An exposed β-strand beside a helical surface poses a mixed chemical problem. The strand offers backbone groups that need hydrogen-bond partners and greasy side chains that need cover, while the helices set aromatic rings among polar and charged groups. Such a site was the subject here, on a DUF4160 domain-containing protein from Sphingomonas, and the binder was a nanobody (VHH). All structures and binding effects described here were inferred by computation, and none was observed experimentally.

Target sequence: MPTVIIIDGIRIEIYTDDHPPPHFHVKAGGMRAKFDISTGELLQGSLDKRSMRKVRQWMRFNGDLLMQVWISSRPR

Starting nanobody: QVQLVESGGGLVQAGGSLRLSCAASGYTSGIYKMGWFRQAPGKEREGVAAMYWSSGSTLYADSVKGRFTISRDKGKNTVYLQMDSLKPEDTATYYCAALERIGDSLYLYHWGQGTQVTVSS

The predicted pose of the binder on its target:
Amino acid sequence: MPTVIIIDGIRIEIYTDDHPPPHFHVKAGGMRAKFDISTGELLQGSLDKRSMRKVRQWMRFNGDLLMQVWISSRPR
Amino acid sequence: QVQLVESGGGLVQAGGSLRLSCAASGYTSGIYKMGWFRQAPGKEREGVAAMYWSSGSTLYADSVKGRFTISRDKGKNTVYLQMDSLKPEDTATYYCAALERIGDSLYLYHWGQGTQVTVSS
């Protein structure tokens, strides 16, 4: 079961036991994308322009939260 | 539900100071992080300052480091933003934000209505 973060109609999901590098999934407006937590790079998929800007703005300030959730979602 | 009420905004000359307050009420036991975002006309909302509620650890946007200080009154579920050395580029609507952790796997942002800060040159 993923950890879910909801902001401004954007759904962010961080899955347990997912493959490196640390990343998160975004669902917005019926579109899906994956982002690298450390670099902010779009790894897969796409979002509409507004959702893309929202995600990038939010993740610049909240990268430490995303990484904390990624680390705590890892089995040993 | 968590409810957030901001106050303390206003008009101030460059170089001046303001102090914002945000009180959380309702279902506050799950607050994980509280802080401030801001949005200027024609721009996207950006993070300003935040505090992890349990540890008290703080973080700031680079543009406000050394000028803004976030603090809290944990007993009142209230966060404050002291804004010193204000610049015209700090002009924005400032929104209180609370990140609620629900159970193990859900984080939900709550937003205040916003308070206007206008810095005149």

Residues are numbered sequentially along each chain, without antibody-specific numbering. In the starting model, the binder's CDR3 paired with the target strand running from T3 to I7, while CDR1, CDR2 and the framework faced the helical region from R53 to Q68. Each step altered the baseline, meaning the best design so far, and was compared with it.

## Step 1: Y52N

The binder's Y52, in CDR2, hydrogen-bonded to the target's D64. When Y52N was introduced into the baseline, predicted binding held about steady. The shorter asparagine found no lasting partner, but the binder's K33 formed a salt bridge with D64, which may have compensated. The baseline stayed as it was.

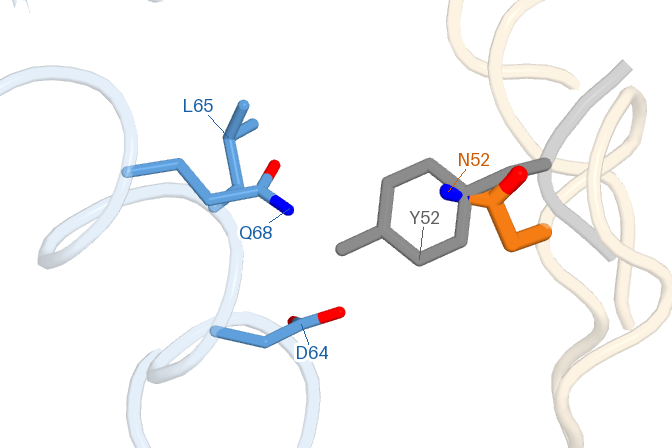
Y52N is shown near target D64, L65 and Q68, with the old side chain gray, the new one orange and target residues blue. Only one of the repeated predictions is pictured each time, with dashes for its possible hydrogen bonds; the text follows the consensus of the predictions, so the two can differ.

## Step 2: S54G and S105A

The binder's S54, in CDR2, had no persistent target contact, while S105, in CDR3, formed a backbone hydrogen bond with the target's V4. When S54G and S105A were applied, modelled binding strengthened, and both were carried forward. G54 remained out of contact and A105 kept the backbone bond, so the contacts did not explain the gain, and neither replacement could be credited alone.

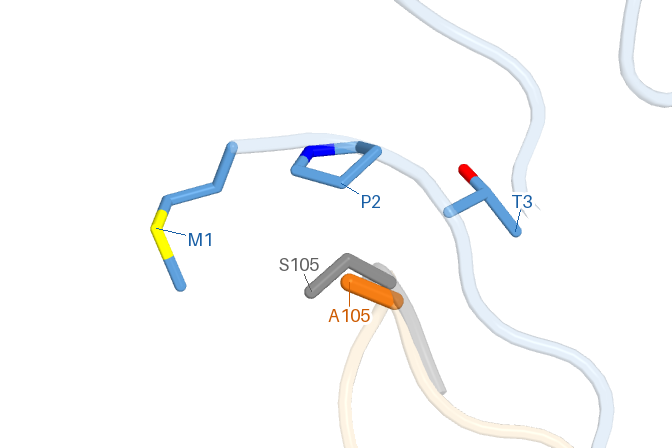
S105A is shown with target M1, P2 and T3.

## Step 3: L106Y, Y107N and L108V

In CDR3, L106 rested on the target's V4 and L108 on I6. Between them, Y107 touched T3, I5 and V69 and paired its backbone with V4 and I6. What L106Y, Y107N and L108V did to predicted binding was weaken it greatly. The variant could not be placed reliably and was dropped. Asparagine and valine offer less nonpolar surface than the residues they replaced, a plausible but unseparated cause.

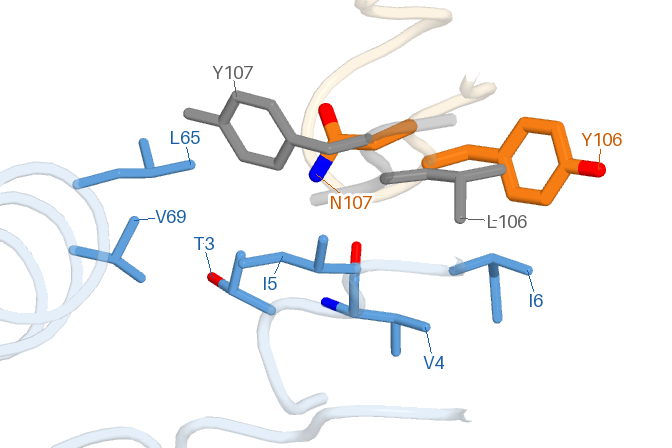
Y107N and L106Y are laid onto the earlier design's pose, beside target T3, V4, I5, I6, L65 and V69.

## Step 4: Y109W

The binder's Y109, in CDR3, lay against the target's I7 and W58 and hydrogen-bonded to W58. For target binding, Y109W was computed to be unfavorable, and it was not kept. Tryptophan still reached I7 but lost W58, as did the framework's F37. The larger ring probably fitted poorly between strand and helix.

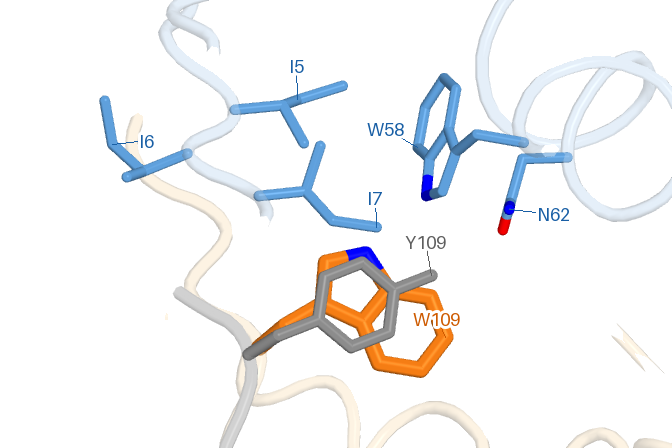
Y109W is shown with target I5, I6, I7, W58 and N62.

## Step 5: K33T, A50V and Y107W

K33 in CDR1 hydrogen-bonded to the target's N62, A50 in CDR2 touched F61, and Y107 covered T3, I5 and V69. Together, K33T, A50V and Y107W rendered the binder far less potent in prediction, and the baseline stood. No trustworthy complex emerged. Threonine may have been too short for N62, or the added bulk elsewhere may have crowded the interface.

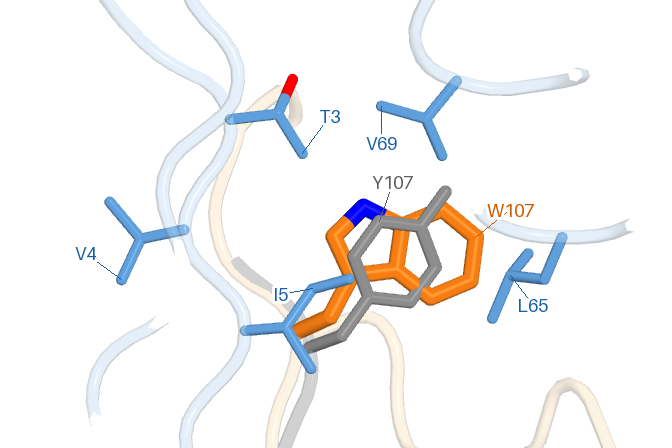
Y107W is shown among target T3, V4, I5, L65 and V69.

## Step 6: Y107W

Here the binder's Y107, with its contacts to T3, I5 and V69, was replaced alone. With Y107W introduced, predicted binding declined, and tyrosine stayed. Tryptophan preserved the backbone pairing and touched I5, L65 and V69, but lost T3, while the framework's E44 ceased resting against the target's R53. The bigger ring may have shifted the binder. This loss was milder than in step 5, suggesting that K33T, A50V or both had added harm there.

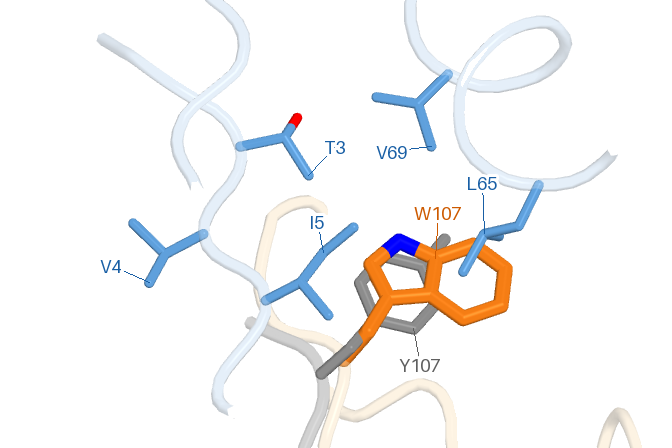
Y107W is drawn beside target T3, V4, I5, L65 and V69.

## Step 7: Y52F

The binder's Y52 both leaned on and hydrogen-bonded to the target's D64. When Y52F was applied, modelled binding weakened sharply, and the variant, which had no dependable pose, was discarded. Only a hydroxyl had been removed. Since asparagine was tolerated in step 1, that particular hydrogen bond seemed dispensable, and the likelier trouble was a wholly nonpolar ring beside a carboxylate.

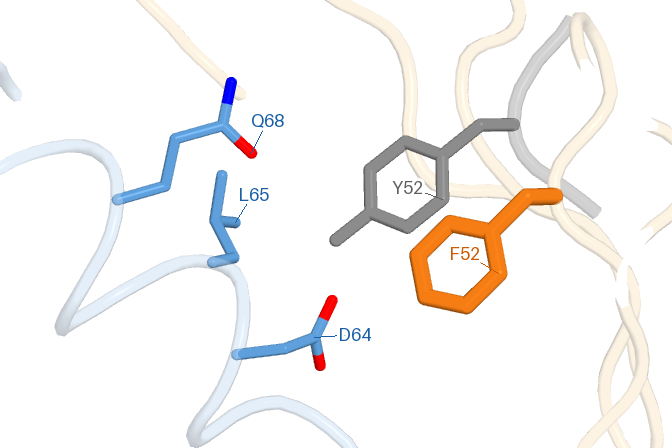
Y52F is shown with target D64, L65 and Q68.

## Step 8: Y52R, L106S and Y109K

The binder's Y52 engaged the target's D64, L106 covered V4, and Y109 met I7 and W58. What Y52R, L106S and Y109K did to computed binding was reduce it severely, so none was retained. The binding geometry was left uncertain. Arginine could in principle suit D64, but serine and lysine were poor chemical matches for the nonpolar strand, and the effects could not be separated.

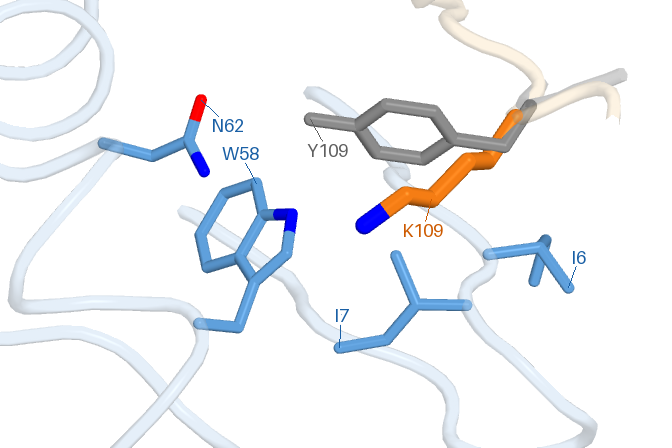
Y109K is shown with target I6, I7, W58 and N62.

## Step 9: L106I and Y107R

The binder's L106 sat on the target's V4, and Y107 on T3, I5 and V69. The pairing of L106I with Y107R was predicted to be highly unfavorable and was set aside. No reliable arrangement was found. Burying arginine's charge among nonpolar groups could have been costly, although isoleucine's different branching may also have mattered.

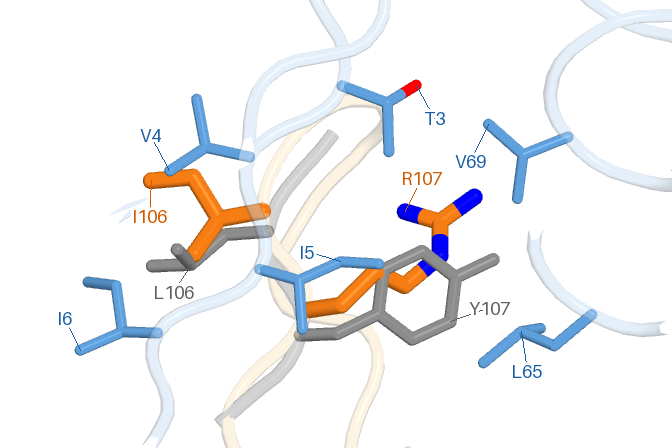
Y107R and L106I are shown with target T3, V4, I5, I6, L65 and V69.

## Step 10: Y32V

In the baseline, Y32 of CDR1 only grazed the target's L65 and Q68. Y32V left the binder less potent by prediction and was not adopted. Valine made no sustained contact, and the binder's Y109 lost its hydrogen bond to W58. The ring may have supported neighboring binder residues more than its light target contact suggested.

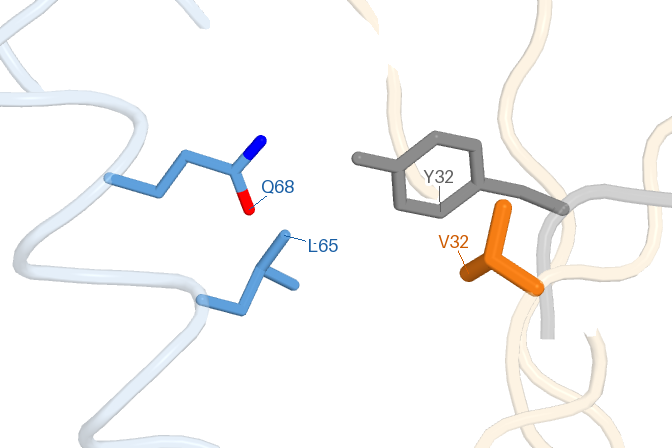
Y32V is shown with target L65 and Q68.

## Step 11: L59K, A105H and L108Y

L59 in CDR2 rested on the target's F61, A105 bonded to V4 through its backbone, and L108 covered I6. When L59K, A105H and L108Y were introduced, predicted binding improved greatly, and this design became the baseline.

K59 kept the F61 contact, hydrogen-bonded to that residue's backbone and formed a salt bridge with D64. Lysine suits such a spot because its hydrocarbon stem can lie on a ring while its charged tip reaches polar partners. H105 added contact with M1 while keeping the backbone bond, and Y108 still covered I6. Elsewhere, the binder's F37 moved from W58 to F61 and W111 hydrogen-bonded to D8, while Y52 stopped leaning on D64 and Y109 lost its hydrogen bond to W58. The gain belonged to the replacements as a set.

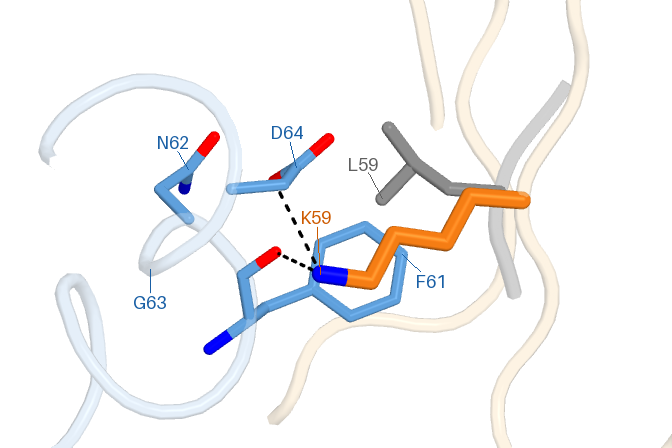
L59K is shown with target F61, N62, G63 and D64.

## Step 12: A50V, L106I and Y108V

The binder's A50, L106 and Y108 touched the target's F61, V4 and I6, respectively. With A50V, L106I and Y108V applied, modelled binding weakened markedly, and the baseline was retained. The valines kept their partners, but I106 only brushed V4. The binder's F37, E44 and L99 lost F61, Q57 and L65, although Y32 gained L65 and Y109 bonded to N62. All the new side chains branch close to the backbone, and together they may have changed how the binder sat.

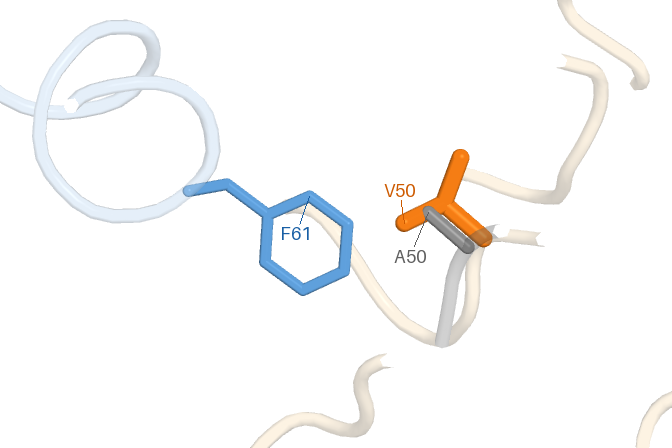
A50V is shown with target F61.

## Step 13: Y52M

The binder's Y52 still hydrogen-bonded to the target's D64. What Y52M did to predicted binding was weaken it, so tyrosine remained. Methionine made no lasting contact. Taken with the phenylalanine and asparagine results, this suggested a preference for a polar group near D64.

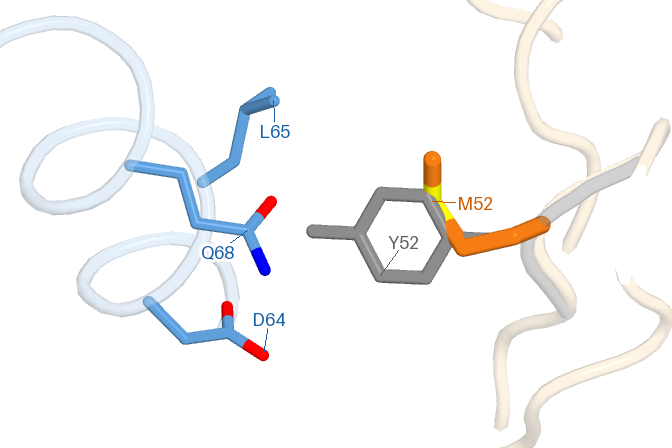
Y52M is shown with target D64, L65 and Q68.

## Step 14: H105S

The binder's H105 lay against the target's M1 and bonded to the backbone of V4. H105S, which restored the starting residue, was computed to be unfavorable and was not kept. Serine preserved the backbone bond but lost M1, suggesting that the histidine ring contributed by covering the target's N-terminal residue.

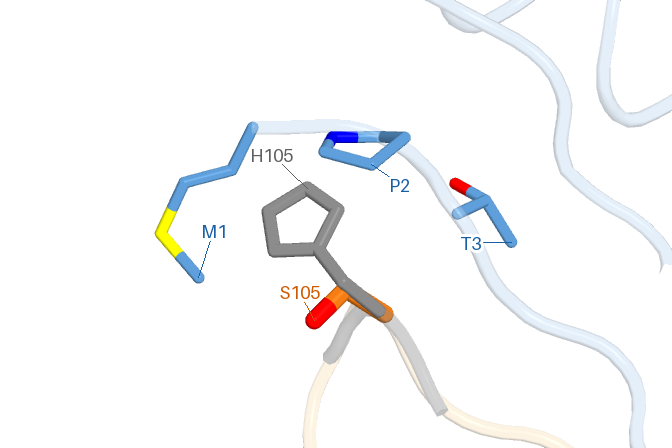
H105S is shown with target M1, P2 and T3.

## Step 15: Y107F

The binder's Y107 now touched the target's T3 and I5, with its backbone paired to V4 and I6. Y107F rendered the binder more potent in prediction and entered the baseline. Phenylalanine made the same contacts, so they did not account for the gain. Possibly the hydroxyl had been shielded from water without finding a partner, and removing it spared that cost while preserving the ring's size.

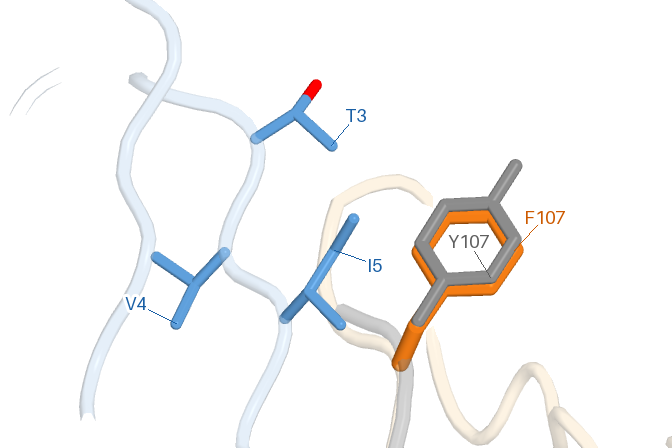
Y107F is shown with target T3, V4 and I5.

## Step 16: Y108I

The binder's Y108 covered the target's I6. When Y108I was introduced, computed binding declined, and the baseline was unchanged. Isoleucine made only glancing contact with I6. Hydrophobicity alone was apparently insufficient, and leucine and tyrosine, which both covered I6, may have had better reach or shape.

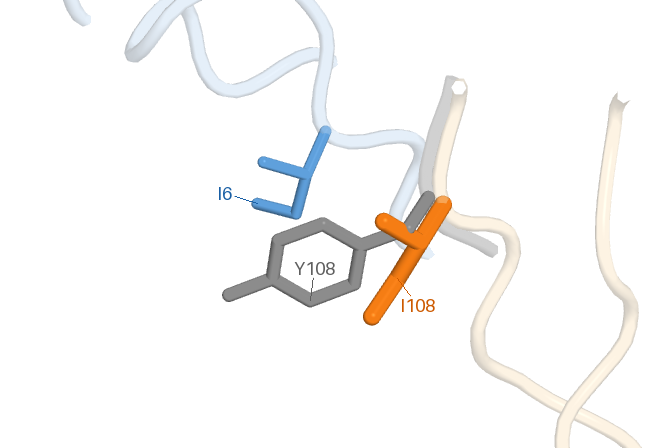
Y108I is shown with target I6.

## Step 17: L99E and F107Y

L99 in CDR3 rested on the target's L65, and F107 on T3 and I5. When L99E and F107Y were applied, predicted binding weakened drastically, leaving no credible pose, and both were dropped. Tyrosine at 107 had supported a complex before, so the likelier main cause was glutamate's charge against L65, though L99E was never tried alone.

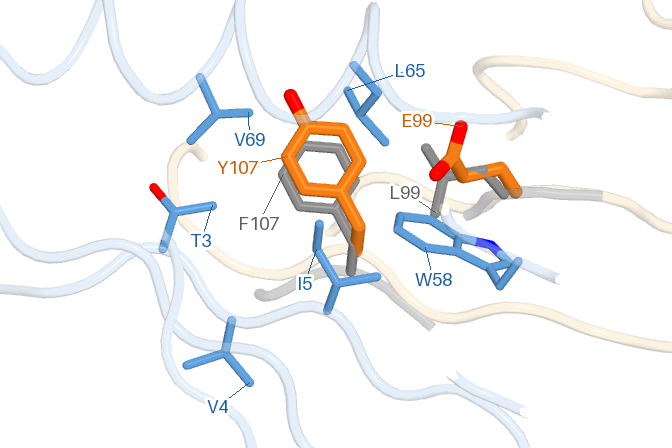
F107Y and L99E are shown with target T3, V4, I5, W58, L65 and V69.

## Step 18: Y52R, L99F and F107S

The binder's Y52 bonded to the target's D64, L99 touched L65, and F107 covered T3 and I5. What Y52R, L99F and F107S did to modelled binding was weaken it greatly, and they were not adopted. The complex could not be modelled with confidence. Serine would have left I5 poorly covered, but the other replacements could equally have contributed.

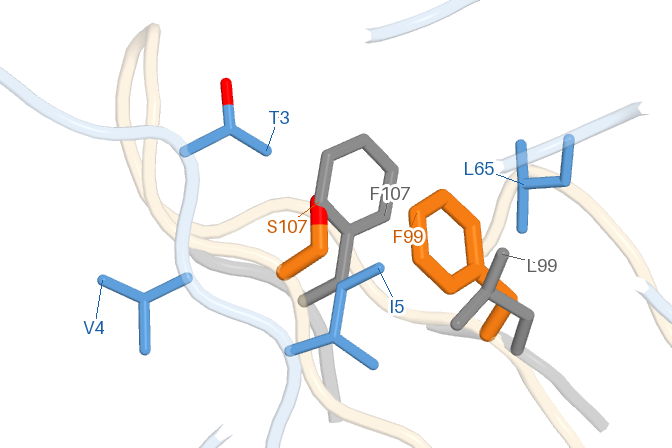
F107S and L99F are shown with target T3, V4, I5 and L65.

## The resulting design

The best design came from step 15 and differed from the start by S54G, L59K, S105H, Y107F and L108Y. It was predicted to bind far better than the starting nanobody, with a confidently modelled interface.

Final nanobody: QVQLVESGGGLVQAGGSLRLSCAASGYTSGIYKMGWFRQAPGKEREGVAAMYWGSGSTKYADSVKGRFTISRDKGKNTVYLQMDSLKPEDTATYYCAALERIGDHLFYYHWGQGTQVTVSS

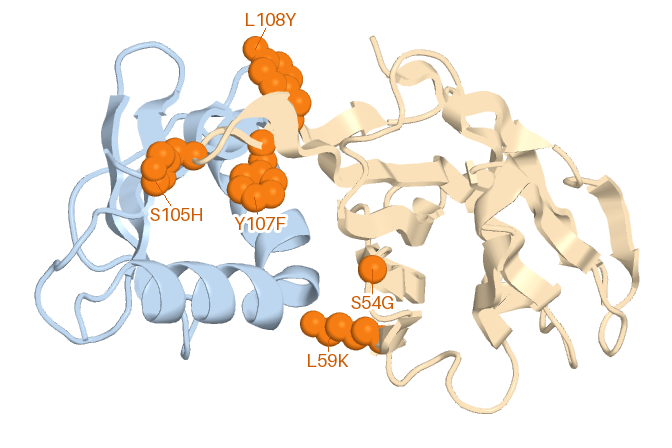
The whole final complex is shown with the target pale blue, the binder pale orange and side chains that differ from the start as orange spheres.

## What the target asked of a binder

Along the strand, the predictions favored a CDR3 that paired with the backbone of the target's V4 and I6 and covered the surrounding side chains. That meant histidine at binder position 105 against M1, leucine at 106 on V4, phenylalanine at 107 on T3 and I5, tyrosine at 108 on I6, and tyrosine at 109 between I7 and W58.

On the helical side, they favored nonpolar cover for the target's F61 and L65, supplied by the binder's F37, A50 and L99. Polar partners completed the interface: K59 and Y52 for the target's D64, K33 for N62 and W111 for D8, with E44 lying against R53 and Q57.

The predictions argued against tryptophan at binder positions 107 and 109, nonpolar residues at 52, serine in place of H105, isoleucine at 108 and valine at 32. Less certainly, because the evidence came from combined replacements, they also disfavored charged or small polar side chains at 99, 106, 107 and 109, where the binder met the target's hydrophobic surface.